# An antibody against the sulfur carrier protein ThiS

The surface this antibody covers on ThiS, a sulfur carrier protein from Actinomycetota, spans neighbouring strands, a short helix and the loops around them. The strands are largely hydrophobic, while the helix and loops add charged and polar side chains. All structures and binding outcomes here come from computation, not measurement.

Target sequence: MRVVLNGDDTQFDDGATVRNVIDALALPAEGRGVAVAVDAEVVPRGQWESTILQEGARVEVLRAIQGG

Starting antibody Fv: VH: EVQLLESGGGLVQPGGSLRLSCAASGFTFNTLTMSWVRQAPGKGLEWVSAIYIYFNRTYYADSVKGRFTISRDNSKNTLYLQMNSLRAEDTAVYYCARTDWKLDTAFDLWGRGTLVTVSS VL: QSVLTQPPSVSAAPGQKVTISCSGSSSNIGGYYVSWYQQLPGTAPKLLIYDNNERPSGIPDRFSGSKSGTSATLGITGLQTGDEADYYCGTYEGSRRIYVFGGGTKLTVL

Predicted structure:
């Protein structure tokens, strides 16, 4: 299936979840300090494993800048 | 110290407007969300609105959609709530609250609140 | 009427244990992390439990949280008179993309 990840066409297996996309980015701390939106709607971290992506979904992934 | 301080509450007539401010100190708006939560006298907590800082994405309770606008000014480290077309049922203490990046949706820091009274 | 249902009040003697329930649905508690807040009289709420069962720094381990299905529970052991407060559960409501609180539970320590 095709996913538009941060503006880039990316291929995932059919039935891919938000969690699968996050894991593919190899982000530290199991995605803590990461925010995700799918088709302009924010997906809380507790729902990443259960949010199934549709063909052509636009996924935005942002990382926190540690500040202080 | 890390704290949030609300201001701008007061007495206003029905149909009027107020703008609430929430000044953050001891941290910057490098947070997952900033939110407004209100509590009518003698009642429970009611979530009003949130902004996801980096997405600039806003969410509202149905009771305030179209009347209230959440915004922020990162250069002033300040969150705002513009409240228009006020009604008696908007009378409450208004808190600002933070969700840090390591949390999902919980509010880990709260201000002291500011009272808004909507009455003739 | 709260989306999340809590008992209006609970009471117990100092040193005893209480539990406070929070009942929701698959679109909120069943699908999202639950938090608990303590509001002492005349003060702002304070985060007590996050991610269903995690305590922030400074919260003693006599406060605990759990979740099963569409219900969550706050446990408080070794009750102290200083625990007398209102307690709120809270979670995301996915069907409306908003946050929701329970109606609150007043704890009286007798």
């Amino acid at each position: 299936m095709r996913v538009v990840l941060n503006g880039d066409d990316t291929q995932f297996d059919d039935g891919a979840t938000v969690r699968n996309v996050i894991d593919a980015l190899a982000l530290p701390a199991e995605g803590r300090g990461v925010a995700v939106a799918v088709d302009a709607e924010v997906v809380p971290r507790g729902q990443w494993e259960s949010t199934i992506l549709q063909e052509g979904a636009r996924v935005e992934v942002l990382r926190a800048i540690q500040g202080g | 110290e890390v704290q949030l301080l609300e201001s701008g509450g007061g007495l206003v007539q029905p149909g009027g407007s107020l703008r609430l401010s929430c000044a953050a100190s001891g941290f910057t708006f490098n947070t997952l969300t900033m939110s407004w939560v209100r509590q009518a006298p003698g009642k429970g907590l009611e979530w009003v609105s949130a902004i996801y800082i980096y997405f600039n994405r806003t969410y509202y309770a149905d009771s305030v959609k179209g009347r209230f606008t959440i915004s922020r000014d990162n250069s002033k480290n300040t969150l705002y709530l513009q409240m228009n077309s006020l009604r008696a049922e908007d009378t409450a203490v208004y808190y600002c609250a933070r969700t840090d990046w390591k949390l999902d949706t919980a509010f880990d820091l709260w201000g002291r609140g500011t009272l808004v009274t909507v009455s003739s | 009427q709260s989306v999340l249902t809590q008992p209006p009040s609970v009471s117990a003697a100092p040193g005893q244990k209480v539990t406070i329930s929070c009942s929701g649905s698959s679109s909120n508690i069943g699908g999202y992390y639950v938090s608990w807040y303590q509001q002492l009289p005349g003060t702002a709420p304070k985060l007590l439990i996050y991610d269903n069962n995690e305590r922030p720094s400074g919260i003693p381990d006599r406060f605990s949280g759990s979740k099963s299905g569409t219900s969550a529970t706050l446990g408080i052991t070794g009750l102290q008179t200083g625990d007398e407060a209102d307690y709120y559960c809270g979670t995301y409501e996915g069907s409306r993309r908003i946050y929701v609180f329970g109606g609150g539970t007043k704890l009286t320590v007798l």

Antibody residues carry H: for the heavy chain or L: for the light chain and are numbered sequentially along each. Target residues have no prefix. Each step edits the running best and is compared with it. At first this is the starting design, which has no reliably predicted placement on ThiS.

## The heavy-chain and light-chain loops

Step 1. What follows from H:N30L + H:Y52I + H:Y54E + H:W101R, spread across the heavy-chain CDR loops?

Prediction: The variant is inferior by the score. Three aromatic rings give way to one branched and two charged side chains, and an amide becomes hydrophobic. Neither design has a dependable pose, so contacts cannot explain the loss.

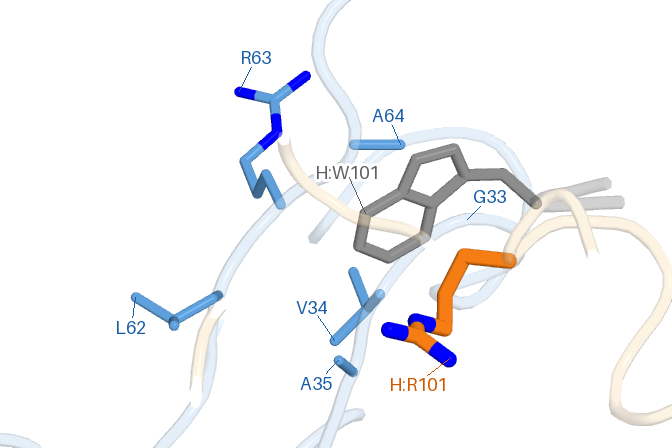
H:W101R is shown with target Gly33, Val34, Ala35 and Ala64, with the old side chain gray, the new one orange and target residues blue. These views use one predicted model apiece and draw its polar contacts as dashes; the text goes by what most predictions agree on, which may be fewer bonds.

Step 2. How does H:Y54I fare alone in CDR-H2?

Prediction: By the score, it is inferior. Isoleucine keeps hydrophobic bulk but gives up the ring and hydroxyl. The placement stays uncertain, leaving the cause open.

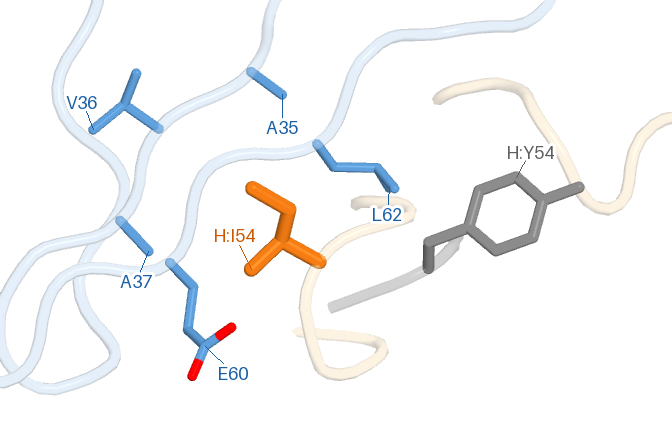
H:Y54I appears beside target Ala35, Ala37 and Leu62, with the old binder laid onto the new pose.

Step 3. What does L:Y33Q do in CDR-L1?

Prediction: It gives an inferior design by the score. A flexible amide replaces a flat aromatic face, but there is no trustworthy pose to show why that matters.

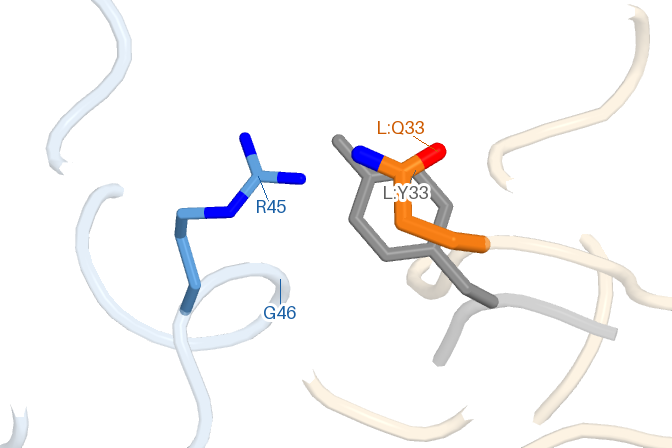
L:Y33Q is drawn with target Arg45 and Gly46.

Step 4. What comes of H:Y54V + L:G31Y?

Prediction: The pair scores as inferior. CDR-H2 loses a ring and CDR-L1 gains one in place of a flexible glycine. The antibody still finds no clear position, and the two effects cannot be separated.

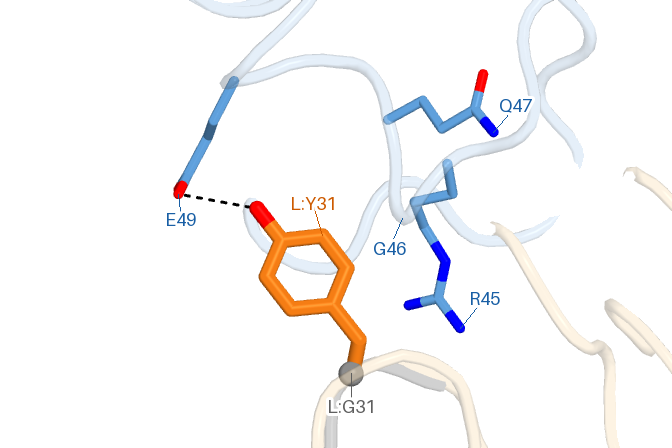
L:G31Y appears near target Arg45, Gly46 and Gln47, with the old binder laid onto the new pose.

Step 5. How does H:F55Y + L:D51E + L:Y92F + L:R97K compare?

Prediction: It too is inferior by the score. Each edit preserves its residue's charge or aromatic character, and no reliable contacts account for the drop. The starting design remains the running best.

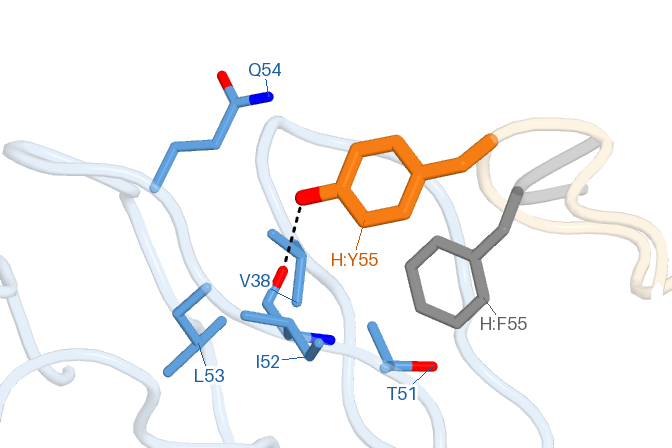
H:F55Y is shown with target Val38, Thr51 and Leu53, with the old binder laid onto the new pose.

## The helix and the neighbouring strands

Step 6. What happens with L:Y32N + L:R97V, in CDR-L1 and CDR-L3?

Prediction: This design is far superior by the score and becomes the running best. A credible pose emerges, in which L:Asn32 hydrogen-bonds to Gln47 on the helix and L:Val97 rests against Val42 and Pro44. Both side chains are smaller than before, which may let the antibody approach, with an amide meeting an amide and a nonpolar group meeting a nonpolar patch. The credit belongs to the pair.

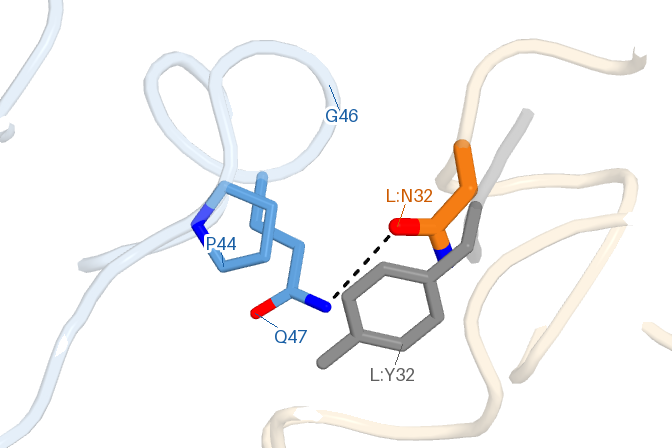
L:Y32N is drawn with target Pro44, Gly46 and Gln47.

Step 7. What is the effect of H:W101A + L:D51W, in CDR-H3 and CDR-L2?

Prediction: The result is far inferior by the score, and the pose becomes uncertain. In the running best, H:Trp101 lies across Gly33, Val34, Ala35, Arg63 and Ala64, while L:Asp51 forms salt bridges with Arg32 and Arg45. Alanine cannot cover that area, and tryptophan offers the arginines no negative charge. Either loss could be responsible.

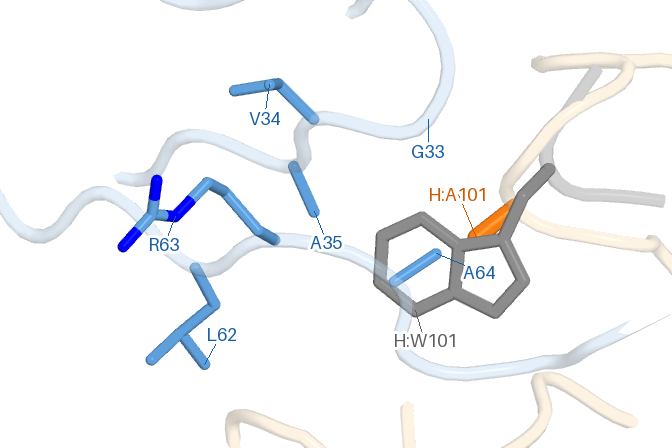
H:W101A is shown with target Gly33, Val34, Ala35, Arg63 and Ala64.

Step 8. How does L:R96F in CDR-L3 fare?

Prediction: By the score, the edit is inferior. L:Arg96 only grazes Gln47, whereas L:Phe96 hydrogen-bonds to it through the antibody backbone. That apparent gain does not explain the outcome.

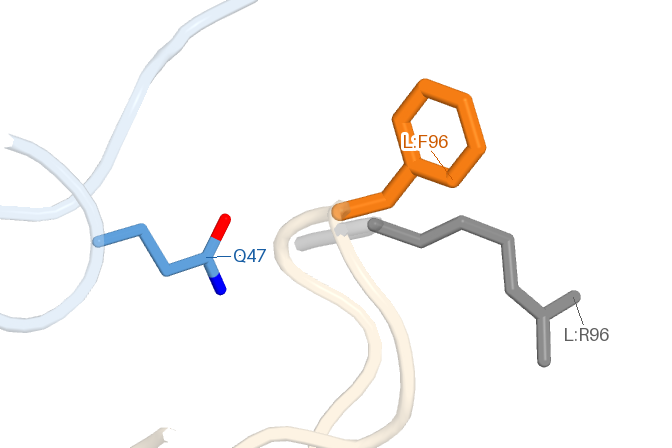
L:R96F appears beside target Gln47.

Step 9. What follows from H:L32S + H:Y54R + L:Y92L + L:V97G?

Prediction: The combination scores as far inferior, with no settled placement. Beforehand, H:Leu32 just brushes Ala35 and H:Tyr54 brushes Leu62. The firmer contacts are L:Tyr92 against Pro44 and L:Val97 against Val42 and Pro44. Stripping that nonpolar cover is a plausible cause, though no edit is isolated.

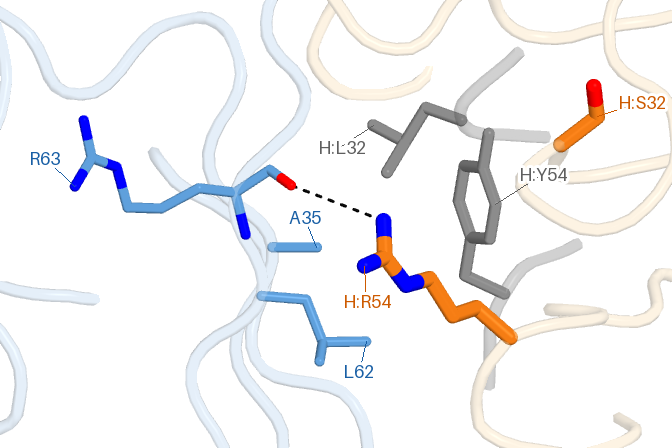
H:Y54R and H:L32S are drawn with target Ala35, Leu62 and Arg63.

Step 10. What does H:F55Y + L:N32W do?

Prediction: It is far inferior by the score and loses the defined pose. H:Phe55 sits on a hydrophobic bed of Ala35, Val36, Ala37, Val42 and Leu62, where an added hydroxyl might lack a partner. Tryptophan meanwhile replaces the small amide bonded to Gln47. Either change, or both, may hurt.

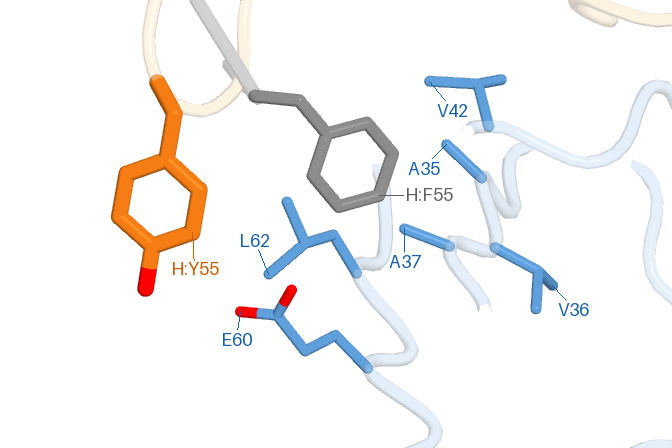
H:F55Y appears with target Ala35, Ala37, Val42 and Leu62, with the variant laid onto the earlier pose.

Step 11. How does L:V97A compare?

Prediction: Alanine is superior by the score and is carried forward. L:Val97 contacts Val42 and Pro44, while L:Ala97 keeps only Pro44. Reduced contact does not itself explain the gain, but a smaller nonpolar group may let the surrounding loops settle more comfortably.

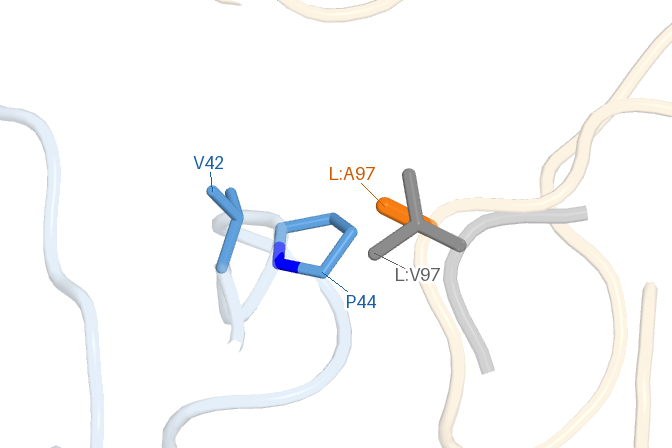
L:V97A is shown with target Val42 and Pro44.

## The polar rim and the adjoining hydrophobic patch

Step 12. What comes of L:G31R in CDR-L1?

Prediction: The variant scores as inferior. L:Gly31 lightly touches Gly46 and Gln47, and L:Arg31 instead skims Ser50 and Thr51. In this setting the long side chain seems to gain too little to offset the loss of glycine's flexibility.

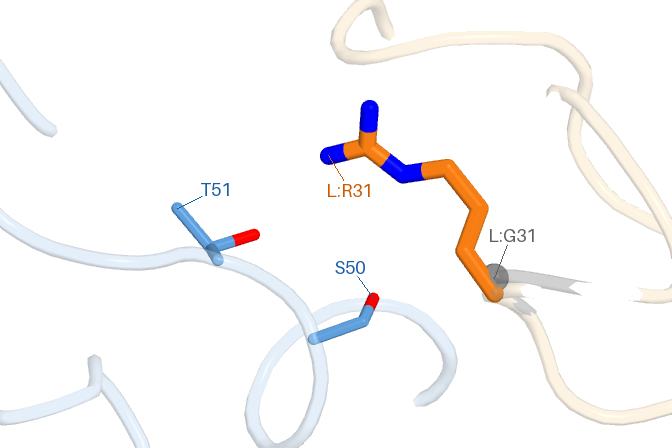
L:G31R appears near target Ser50 and Thr51, with the old binder laid onto the new pose.

Step 13. What happens when L:E54K reverses a charge in CDR-L2?

Prediction: By the score, the reversal is inferior. L:Glu54 has only a glancing contact with Arg32, but their charges are complementary. L:Lys54 puts a positive charge near that arginine, so repulsion is a likely cost.

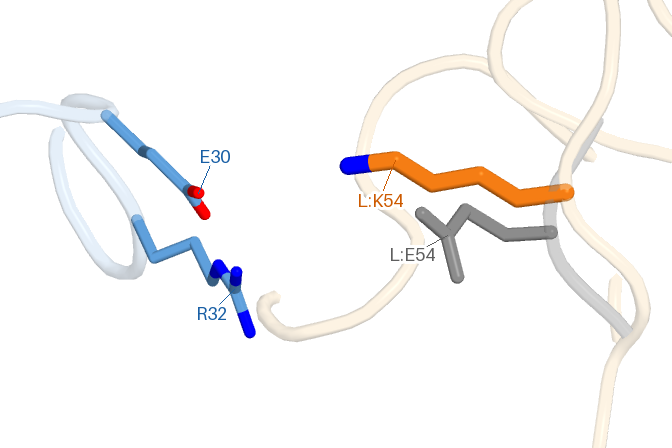
L:E54K is drawn with target Glu30 and Arg32.

Step 14. How does H:Y54M + H:Y59G + L:Y50F + L:D51S fare?

Prediction: It is far inferior by the score and cannot be placed reliably. In the running best, H:Tyr54 grazes Leu62 and Ile65, and the framework residue L:Tyr50 grazes Arg32. More is at stake at H:Tyr59, which hydrogen-bonds to Glu41 and the backbone of Val42 while leaning on that valine, and at L:Asp51, which pairs with Arg32 and Arg45. These losses probably matter most, though none is tested alone.

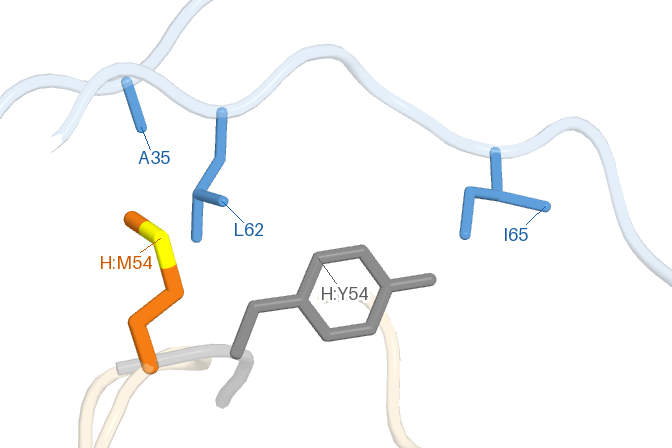
H:Y54M is shown with target Ala35, Leu62 and Ile65, with the variant laid onto the earlier pose.

Step 15. What does L:N32F do on its own?

Prediction: This single edit is far inferior by the score, and the pose is no longer dependable. Phenylalanine cannot reproduce the side-chain hydrogen bond to Gln47. Designs with tyrosine or tryptophan here also lack a clear pose, suggesting that a large ring fits poorly beside the helix.

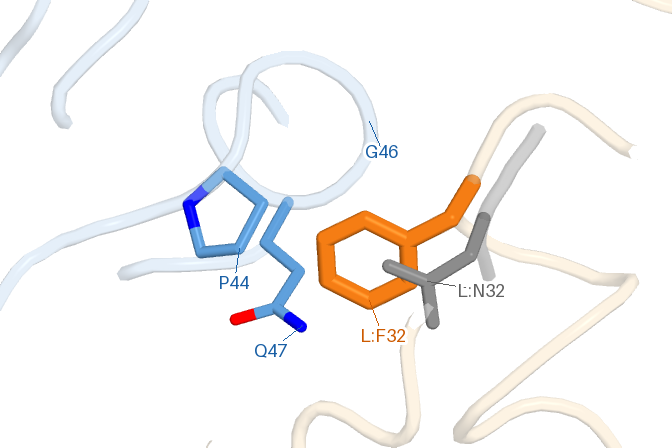
L:N32F appears with target Pro44, Gly46 and Gln47, with the variant laid onto the earlier pose.

Step 16. What follows from H:Y52R + L:N32D + L:Y50F + L:E54P?

Prediction: The set scores as far inferior, and its placement is unresolved. Arginine brings a charge to where H:Tyr52 lies against Val42, and aspartate removes the hydrogen-bond donor of L:Asn32, the partner of Gln47. L:Tyr50 and L:Glu54 only skim Arg32, although proline could also distort CDR-L2. The blame cannot be divided.

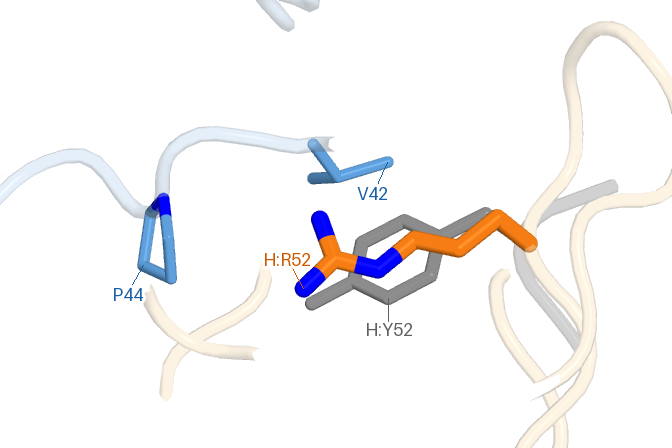
H:Y52R is drawn with target Val42 and Pro44, with the variant laid onto the earlier pose.

Step 17. How does H:T31D + H:Y54F + H:T105G + L:N32D compare?

Prediction: By the score it is far inferior, again without a clear pose. H:Thr31 has no lasting target contact, H:Tyr54 brushes Leu62 and Ile65, and H:Thr105 brushes Arg45. Suspicion falls on L:N32D, which alters the partner of Gln47 and also appears in step 16, but the other edits may contribute.

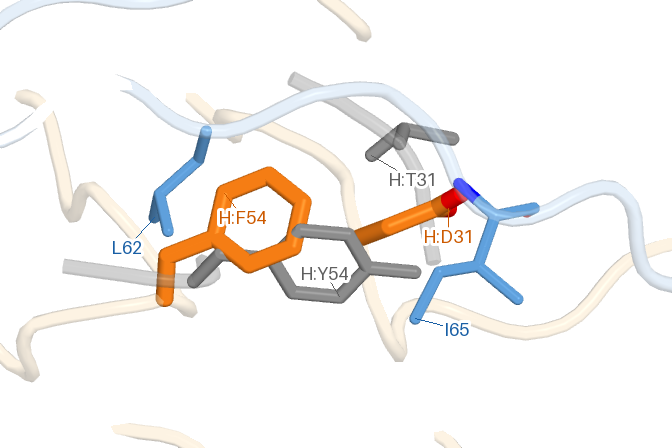
H:Y54F and H:T31D appear with target Leu62 and Ile65, with the variant laid onto the earlier pose.

Step 18. What comes of H:L103I + L:G31R + L:E54K + L:R96F?

Prediction: The combination is superior by the score and becomes the running best. Where L:Gly31 grazed Gly46 and Gln47, L:Arg31 lies along Gln47 and hydrogen-bonds to Ser50 and Thr51. L:Phe96 rests against Glu41, replacing the faint touch of L:Arg96 on Gln47, and L:Asn32 gains packing against Gln47. Neither H:Leu103 nor H:Ile103 contacts the target steadily.

There are apparent costs: L:Lys54 sits near the like-charged Arg32, L:Asp51 loses its salt bridge to Arg32, and L:Ala97 leaves Pro44. Each light-chain edit is inferior when tried alone, so their effects seem to depend on their surroundings. An indirect role for H:Ile103 is possible but unproven.

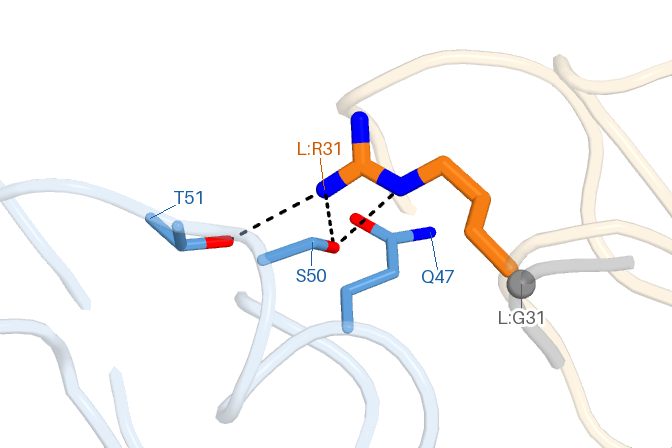
L:G31R is shown with target Gln47, Ser50 and Thr51.

## The whole interface

The overall best is the design from step 18, which carries H:L103I + L:G31R + L:Y32N + L:E54K + L:R96F + L:R97A. It is far superior to the start by the score, and its interface is predicted with moderate confidence.

Final sequence: VH: EVQLLESGGGLVQPGGSLRLSCAASGFTFNTLTMSWVRQAPGKGLEWVSAIYIYFNRTYYADSVKGRFTISRDNSKNTLYLQMNSLRAEDTAVYYCARTDWKIDTAFDLWGRGTLVTVSS VL: QSVLTQPPSVSAAPGQKVTISCSGSSSNIGRNYVSWYQQLPGTAPKLLIYDNNKRPSGIPDRFSGSKSGTSATLGITGLQTGDEADYYCGTYEGSFAIYVFGGGTKLTVL

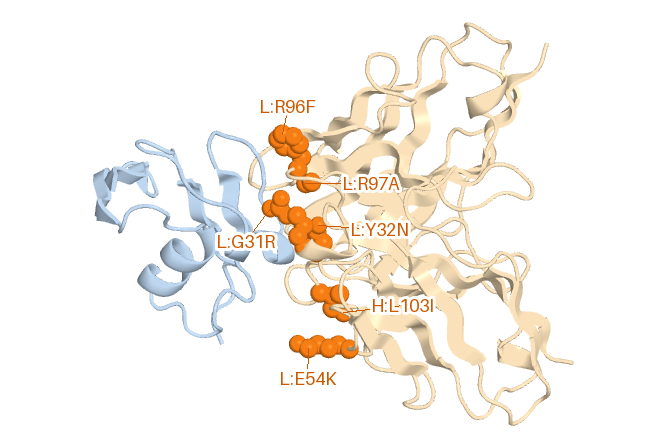
The final complex is shown with the target pale blue, the binder pale orange and the side chains that differ from the start as orange spheres.

The predictions favor aromatic cover for the hydrophobic part of ThiS: H:Phe55 over Ala35, Val36, Ala37, Val42 and Leu62, H:Trp101 over Gly33 to Ala35 and Ala64, H:Tyr52 and H:Tyr59 on Val42, and L:Tyr92 on Pro44. Around it they favor complementary polar groups, with H:Arg57 and H:Tyr59 engaging Glu41, and H:Asp104, L:Asp51 and L:Tyr33 engaging Arg45. Most of these roles rest on modelled contacts and grouped edits.

Single edits support a small neutral amide at L:32, facing Gln47, and alanine over valine at L:97, beside Val42 and Pro44. L:Arg31, L:Lys54 and L:Phe96 are favored only within their combination. The predictions argue against large rings at L:32 and, less directly, against aspartate there, against removing the central aromatic side chains, and against giving up the acid at L:51.